Scientist: The target is a DUF2924 domain-containing protein from Alphaproteobacteria: MAETLFHCDDALWQRFVALCRDRDETPGAVLRDLVRLEVKRNAARKAKSDEVIDERLLVRLRLLVAEALAEAESWSTLQAALRLRGLRFVASGGGLVLTDLATGKPLAKSSDVGPAYLALVRRFGAGFPGHPRPGLAAQALRPPAPPSDVRGSAGGQAR

The starting minibinder is: MSFWEPFFALMRASASALTEEELRRLIRVYRWMVRRAKDPEERRELEEILRFLEREYRRRFEAQ

Predicted complex (target, then binder):
């Protein structure tokens, strides 16, 4: 049995609890079902995306990204190397999506073709220029120090 | 934690789908990165990827 904590807006949580009561379900039961459903949805998406054509595209993209990274020392040199290969990273959600330069069509998340966004942030020492979530980059650039556990203060802070 | 570990994981999952030419290109890329790596830990990670790719190349194409 796993136990975890998360922060939730009080108004949102109370609305969720009321919704559970309207359905004669406990919040715990509903949450377990939602977790199960999300795991199933993710597995179904991966099974669909594993078609032979999608696999060969990902293999080619991984090669092209590796080549571009071998040339890159910064965000600008990475993007220049990708543009030569007909590709471009674009900000999406909390990360990056590799896009076709000519059409703008999203092709793959950065983590599916190699580096996750925050790994690139740490490597280049800066967030992606113009990324809408600068706080993620700021967090990734904090020094990797041992946990500074001050006993007597609240445990993990998820913000 | 390691910048290169996700690349290695993806490579292990898909190297058998690479054509001979694609695998040669990838080996050249990783050889070049190994030569240029300044951090000893990063060089070791890149060398591990390179050894995997070279072994895969021998397995698939040099017994023919």
């Amino acid at each position: 049995m796993a136990e975890t904590l998360f922060h939730c807006d009080d108004a949102l949580w109370q609305r969720f609890v009321a919704l559970c009561r309207d359905r004669d379900e406990t919040p715990g039961a509903v949450l377990r079902d939602l977790v199960r459903l999300e795991v199933k949805r993710n597995a179904a998406r991966k099974a669909k995306s594993d078609e032979v054509i999608d696999e060969r595209l990902l293999v080619r993209l991984r090669l092209l990204v590796a080549e571009a990274l071998a040339e890159a020392e910064s965000w600008s040199t990475l993007q220049a190397a990708l543009r030569l290969r007909g590709l471009r990273f674009v900000a999406s959600g909390g990360g990056l999506v590799l896009t076709d330069l000519a059409t703008g069509k999203p092709l793959a998340k950065s983590s599916d073709v190699g580096p996750a966004y925050l790994a690139l942030v740490r490597r280049f020492g800066a967030g992606f220029p113009g990324h809408p979530r600068p706080g993620l980059a700021a967090q990734a650039l904090r020094p990797p120090a041992p946990p500074s556990d001050v006993r007597g203060s609240a445990g993990g802070q998820a913000r | 934690m390691s910048f290169w570990e996700p690349f290695f994981a993806l490579m292990r999952a898909s190297a058998s789908a690479l054509t001979e030419e694609e695998l040669r290109r990838l080996i050249r890329v990783y050889r070049w990165m190994v030569r240029r790596a300044k951090d000893p830990e990063e060089r070791r990670e890149l060398e591990e990827i390179l050894r995997f790719l070279e072994r895969e190349y021998r397995r698939r194409f040099e017994a023919q």

Each effect reflects a rating of a predicted interface, so structures and outcomes are computed, not measured.

What does F7Y do in the binder's first helix?

Colleague: It makes a poorer predicted binder, so the parent sequence stays. Both rings lie against target G114 and P115, but tyrosine trades target L69 for V113. Its hydroxyl may be awkward in this largely nonpolar spot.

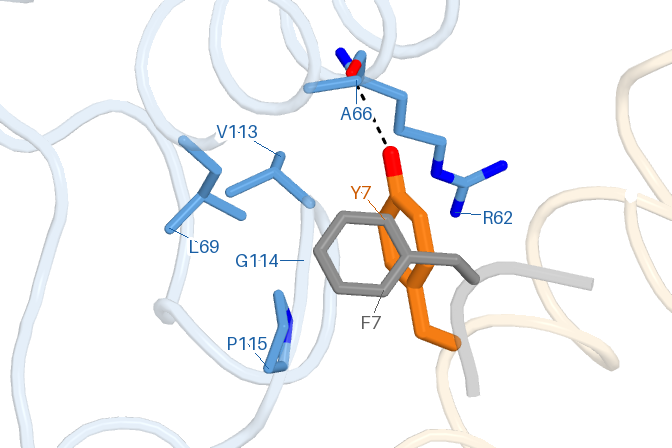
F7Y, with the old side chain gray, the new one orange, and target residues including L69, V113, G114 and P115 blue. In every panel, a dashed line is a polar contact in that particular model; the description keeps to bonds found in a majority of the models.

Scientist: What about L10Q, in the same helix?

Colleague: This candidate is a better predicted binder and becomes the parent sequence. Leucine rested against target R62 and V113, whereas glutamine hydrogen-bonds to target R62 and D112, suggesting that an amide suits these charged neighbours in this setting. The binder also shifts, bringing its F3 onto target L118 and R122.

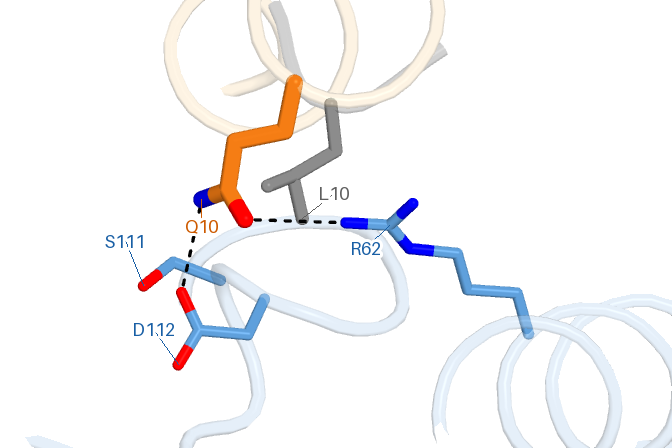
L10Q near target R62 and D112, with the old binder laid onto the new pose.

Scientist: And W4D in the opening loop, with F7L and S14Q in the first helix?

Colleague: Together they give a much poorer predicted binder, with no reliable placement. Previously, binder W4 and F7 covered the target around G114, and binder S14 hydrogen-bonded to target R62. Losing aromatic surface may hurt, but no single change can be blamed.

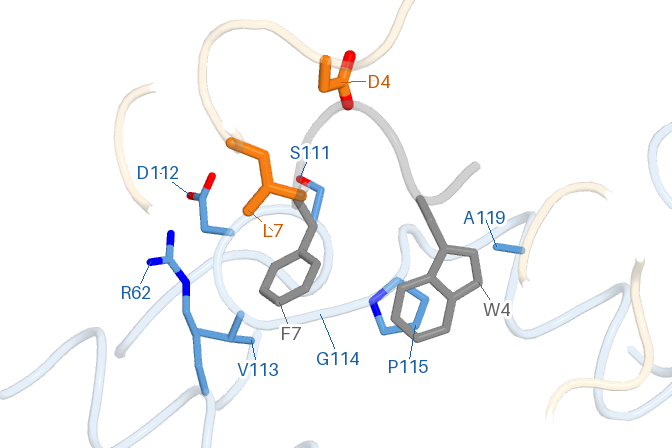
F7L and W4D, with target R62, V113, G114 and P115.

Scientist: How does Q10V fare alone?

Colleague: The result is a far poorer predicted binder. Valine cannot make glutamine's side-chain hydrogen bonds to target R62 and D112, and the binder's position becomes uncertain. This particular parent sequence seems to depend on those bonds.

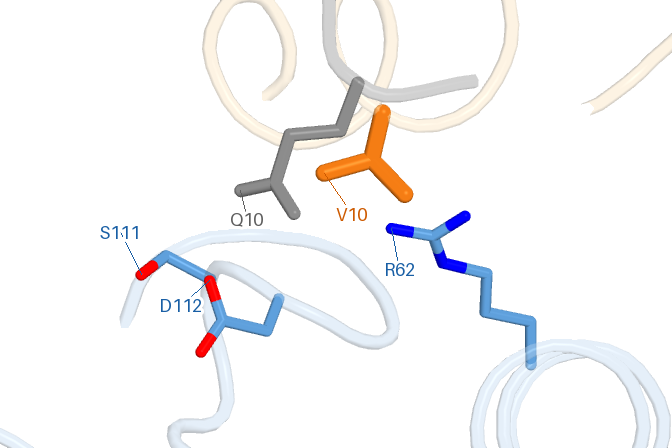
Q10V laid onto the earlier design's pose, near target R62 and D112.

Scientist: Suppose we combine F7W, E22A, R25K and L46A, across all three helices?

Colleague: That is a much poorer predicted binder, lacking a dependable pose. In the parent sequence, F7 meets target R62, V113 and G114, while E22 touches target L63, R25 pairs with target E67, and L46 grazes target R123. Tryptophan might crowd its site and lysine might reach less well, but their effects are inseparable here.

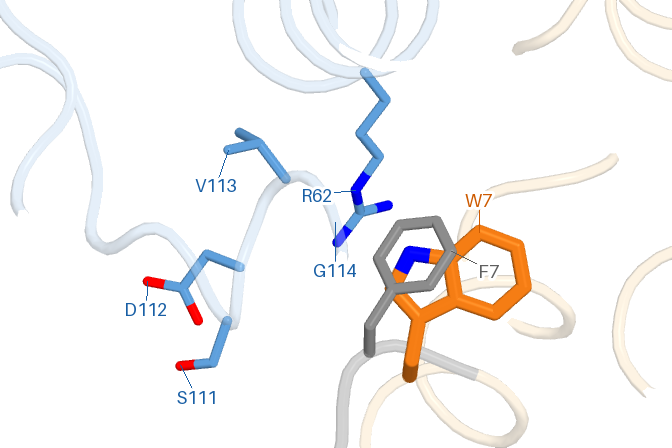
F7W laid onto the earlier design's pose, beside target R62, V113 and G114.

Scientist: What comes of F7M, Q10D and S14M, plus V29M in the second helix?

Colleague: A far poorer predicted binder, which finds no convincing position. The side chains at binder 10 and 14 that hydrogen-bonded to target R62 are both replaced, as is the valine against target A66 and E67. Aspartate could also repel target D112.

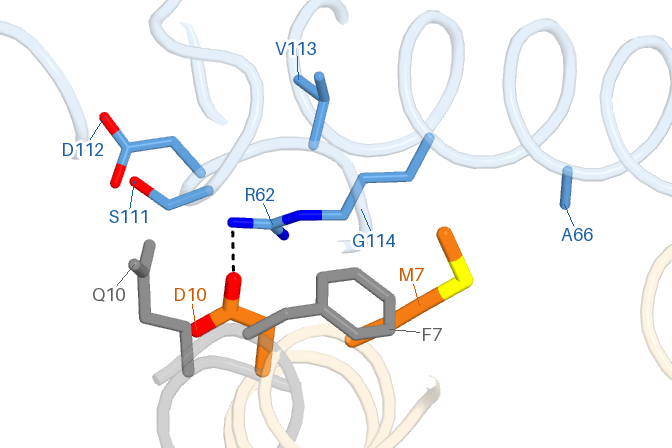
F7M and Q10D, with target R62, D112 and V113.

Scientist: How about W4R, Q10W, L18Y and L26I?

Colleague: This candidate is a much poorer predicted binder. W10 lies against target R62, D112 and V113 without glutamine's hydrogen bonds, and R4 loses tryptophan's hold on target G114 and P115. In the connecting loop, Y18 adds a hydrogen bond to target V59's backbone, while I26 keeps touching target L63. The pose shifts, and the losses apparently outweigh the gains.

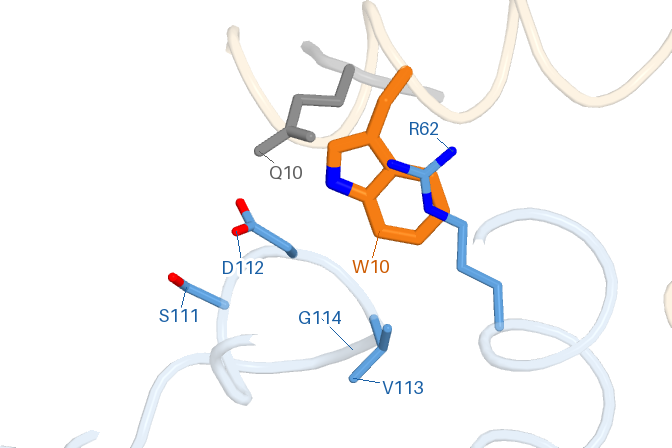
Q10W beside target R62, D112 and V113.

Scientist: And F3L, F7N and Q10S, near the binder's N-terminus?

Colleague: They yield a far poorer predicted binder whose placement is unresolved. Binder F3 had nestled against target L118, A119 and R122. Removing its ring and F7's probably costs packing, and serine may be too short to replace glutamine's bonds.

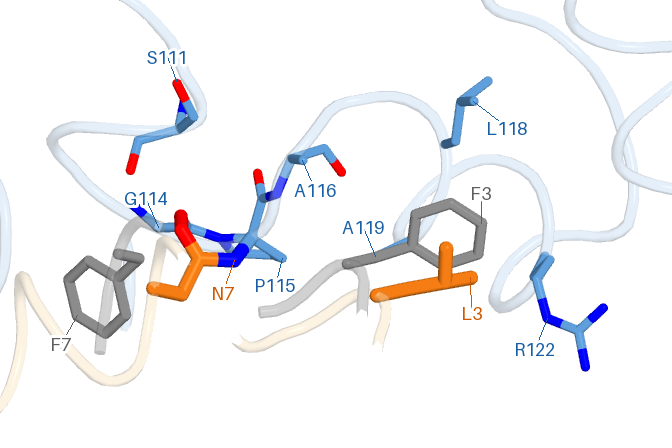
F3L and F7N, with target G114, L118, A119 and R122.

Scientist: What if the second helix takes R25A, L26H, V29I and Y30F?

Colleague: We get a much poorer predicted binder. A25 loses the salt bridge to target E67, and H26 puts a polar ring where leucine met target L63; either could be costly. I29 still touches target E67, and F30, like tyrosine, only brushes target A66.

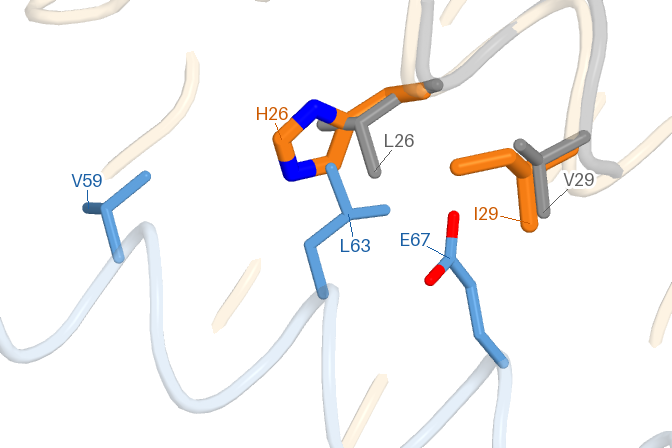
V29I and L26H near target V59, L63 and E67, with the old binder laid onto the new pose.

Scientist: What does P6E do, early in the first helix?

Colleague: On its own it makes a far poorer predicted binder. Proline skimmed target S111; glutamate skims target A116 and A119 in a shifted pose. Such faint contacts don't explain the drop, though proline's rigidity may help shape the start of the helix.

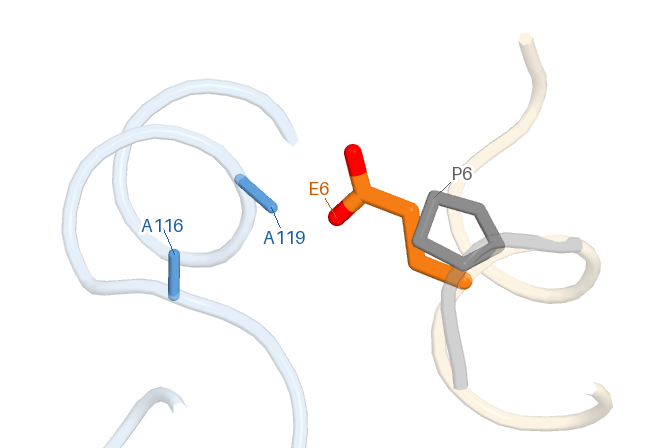
P6E near target A116 and A119, with the old binder laid onto the new pose.

Scientist: And A17G, at that helix's other end?

Colleague: It is about as good a predicted binder, and the parent sequence keeps alanine. A marginal contact with target E55 gives way to a backbone hydrogen bond to target R56, so the methyl group seems dispensable.

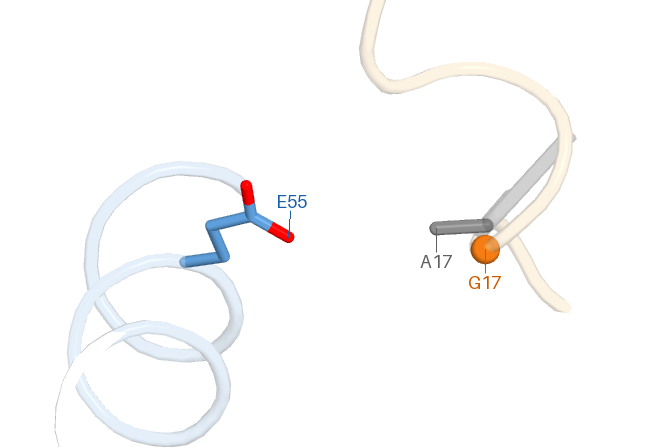
A17G beside target E55.

Scientist: How do P6Y, M33W, R36H and D39Y fare together?

Colleague: The combination is a much poorer predicted binder. Y6 reaches target P115, and W33 adds target A66 to methionine's contacts with L69 and A70. However, the pose moves, and salt bridges disappear between second-helix R36 and target E73 and between loop residue D39 and target R122. Extra packing may not repay losing those pairs and the proline.

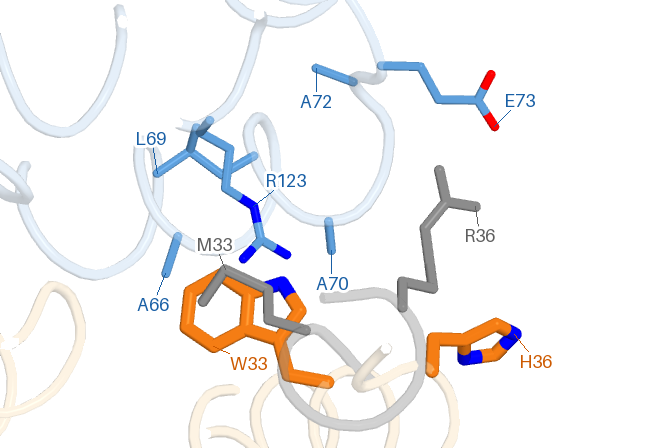
M33W and R36H, with target A66, L69, A70 and E73.

Scientist: What about A13E in the first helix?

Colleague: That leaves a comparable predicted binder and isn't carried forward. Neither residue touches the target consistently. Binder F3 and W4 rearrange their contacts just as with P6E, so that rearrangement alone probably doesn't explain P6E's result.

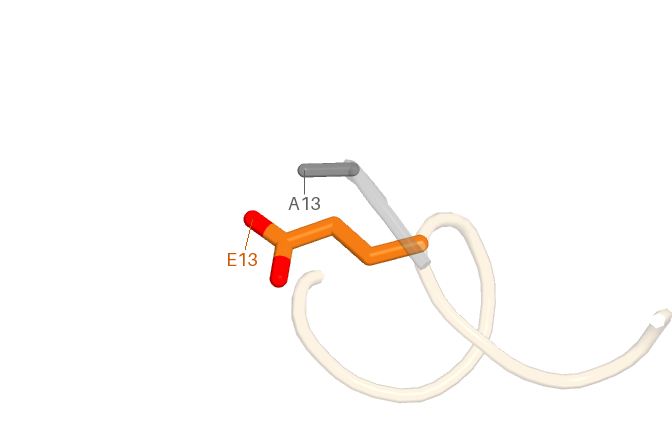
A13E, with no target residue close enough to be drawn.

Scientist: And S14F, E22L, R36Q and E41R, spread over the helices?

Colleague: A far poorer predicted binder emerges, without a trustworthy pose. Phenylalanine lacks the hydroxyl that serine offered target R62, and glutamine lacks the charge that paired with target E73, both plausible costs. Binder E22 had touched target L63, while binder E41 had no lasting partner.

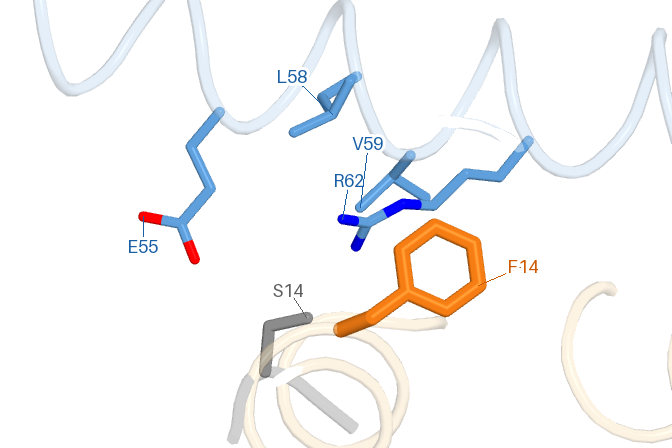
S14F laid onto the earlier design's pose, near target E55, L58, V59 and R62.

Scientist: What happens with W4F and K38R in the loops, plus W32T in the second helix?

Colleague: They produce a better predicted binder, and all three enter the parent sequence. F4 keeps target P115 but releases G114. T32 still touches target A70, without tryptophan's hydrogen bond to its backbone, and binder position 38 remains unengaged. Binder M1 now settles against target L118, A119 and R122, which may help, though no change can be credited individually.

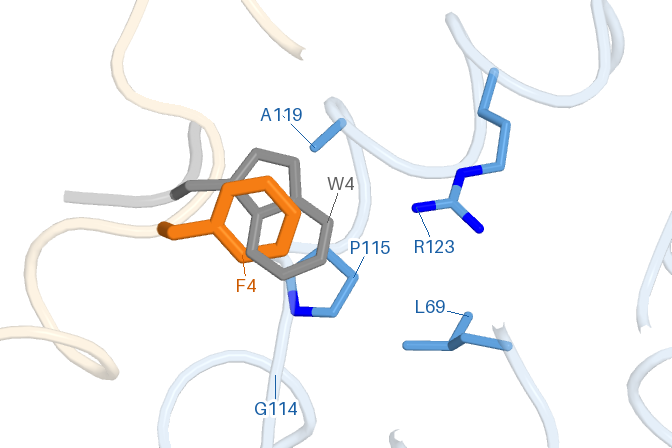
W4F, with target G114 and P115.

Scientist: How about F4Y, F7L, Q10V and V29A?

Colleague: This candidate is a better predicted binder and takes over as the parent sequence. Much of the packing persists: Y4 on target P115, L7 on target R62, V113 and G114, and A29 on target A66 and E67. V10 gives up glutamine's hydrogen bonds and leans on target R62.

These contacts don't account for the gain. Q10V alone was very damaging in an earlier parent sequence, so its effect appears to depend on the surrounding residues.

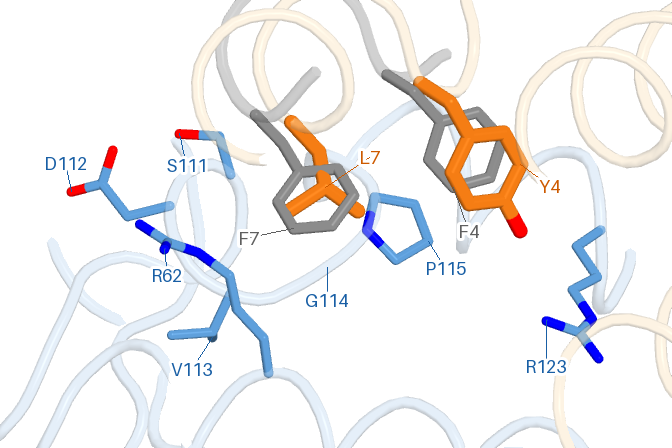
F7L and F4Y, with target R62, V113, G114 and P115.

Scientist: Which design is best overall?

Colleague: That one, a far better predicted binder than the start, carrying W4Y, F7L, L10V, V29A, W32T and K38R: MSFYEPLFAVMRASASALTEEELRRLIRAYRTMVRRARDPEERRELEEILRFLEREYRRRFEAQ

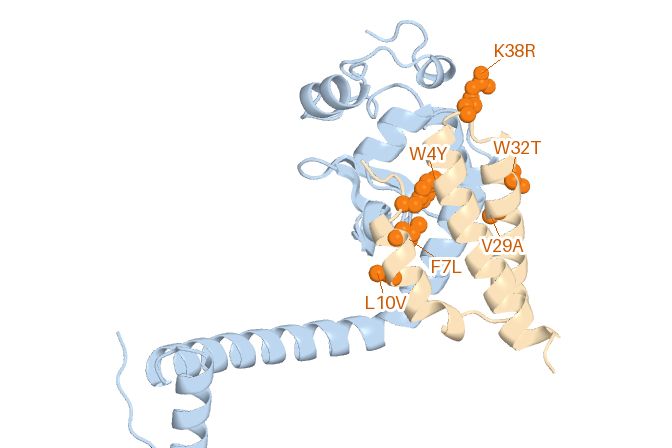
The final complex, with the target pale blue, the binder pale orange, and side chains that differ from the start as orange spheres.

Scientist: So what does this target want from a binder?

Colleague: The predictions favor nonpolar packing along two stretches. Binder M1, F3, an aromatic residue at 4, and leucine or phenylalanine at 7 cover the target from V113 to R122. Binder L18, L26, a small residue at 29, Y30 and M33 follow the target helix from V59 to A70. Binder position 10 meets target R62, with glutamine or valine favored according to context.

They also favor complementary charges around that packing: binder E22 with target R56, R25 with target E67, R36 with target E73, D39 with target R122, and E42 with target R123.

They argue against tyrosine at binder position 7, glutamate in place of P6, and, less specifically, combinations that remove salt bridges or put tryptophan at 7 or 10.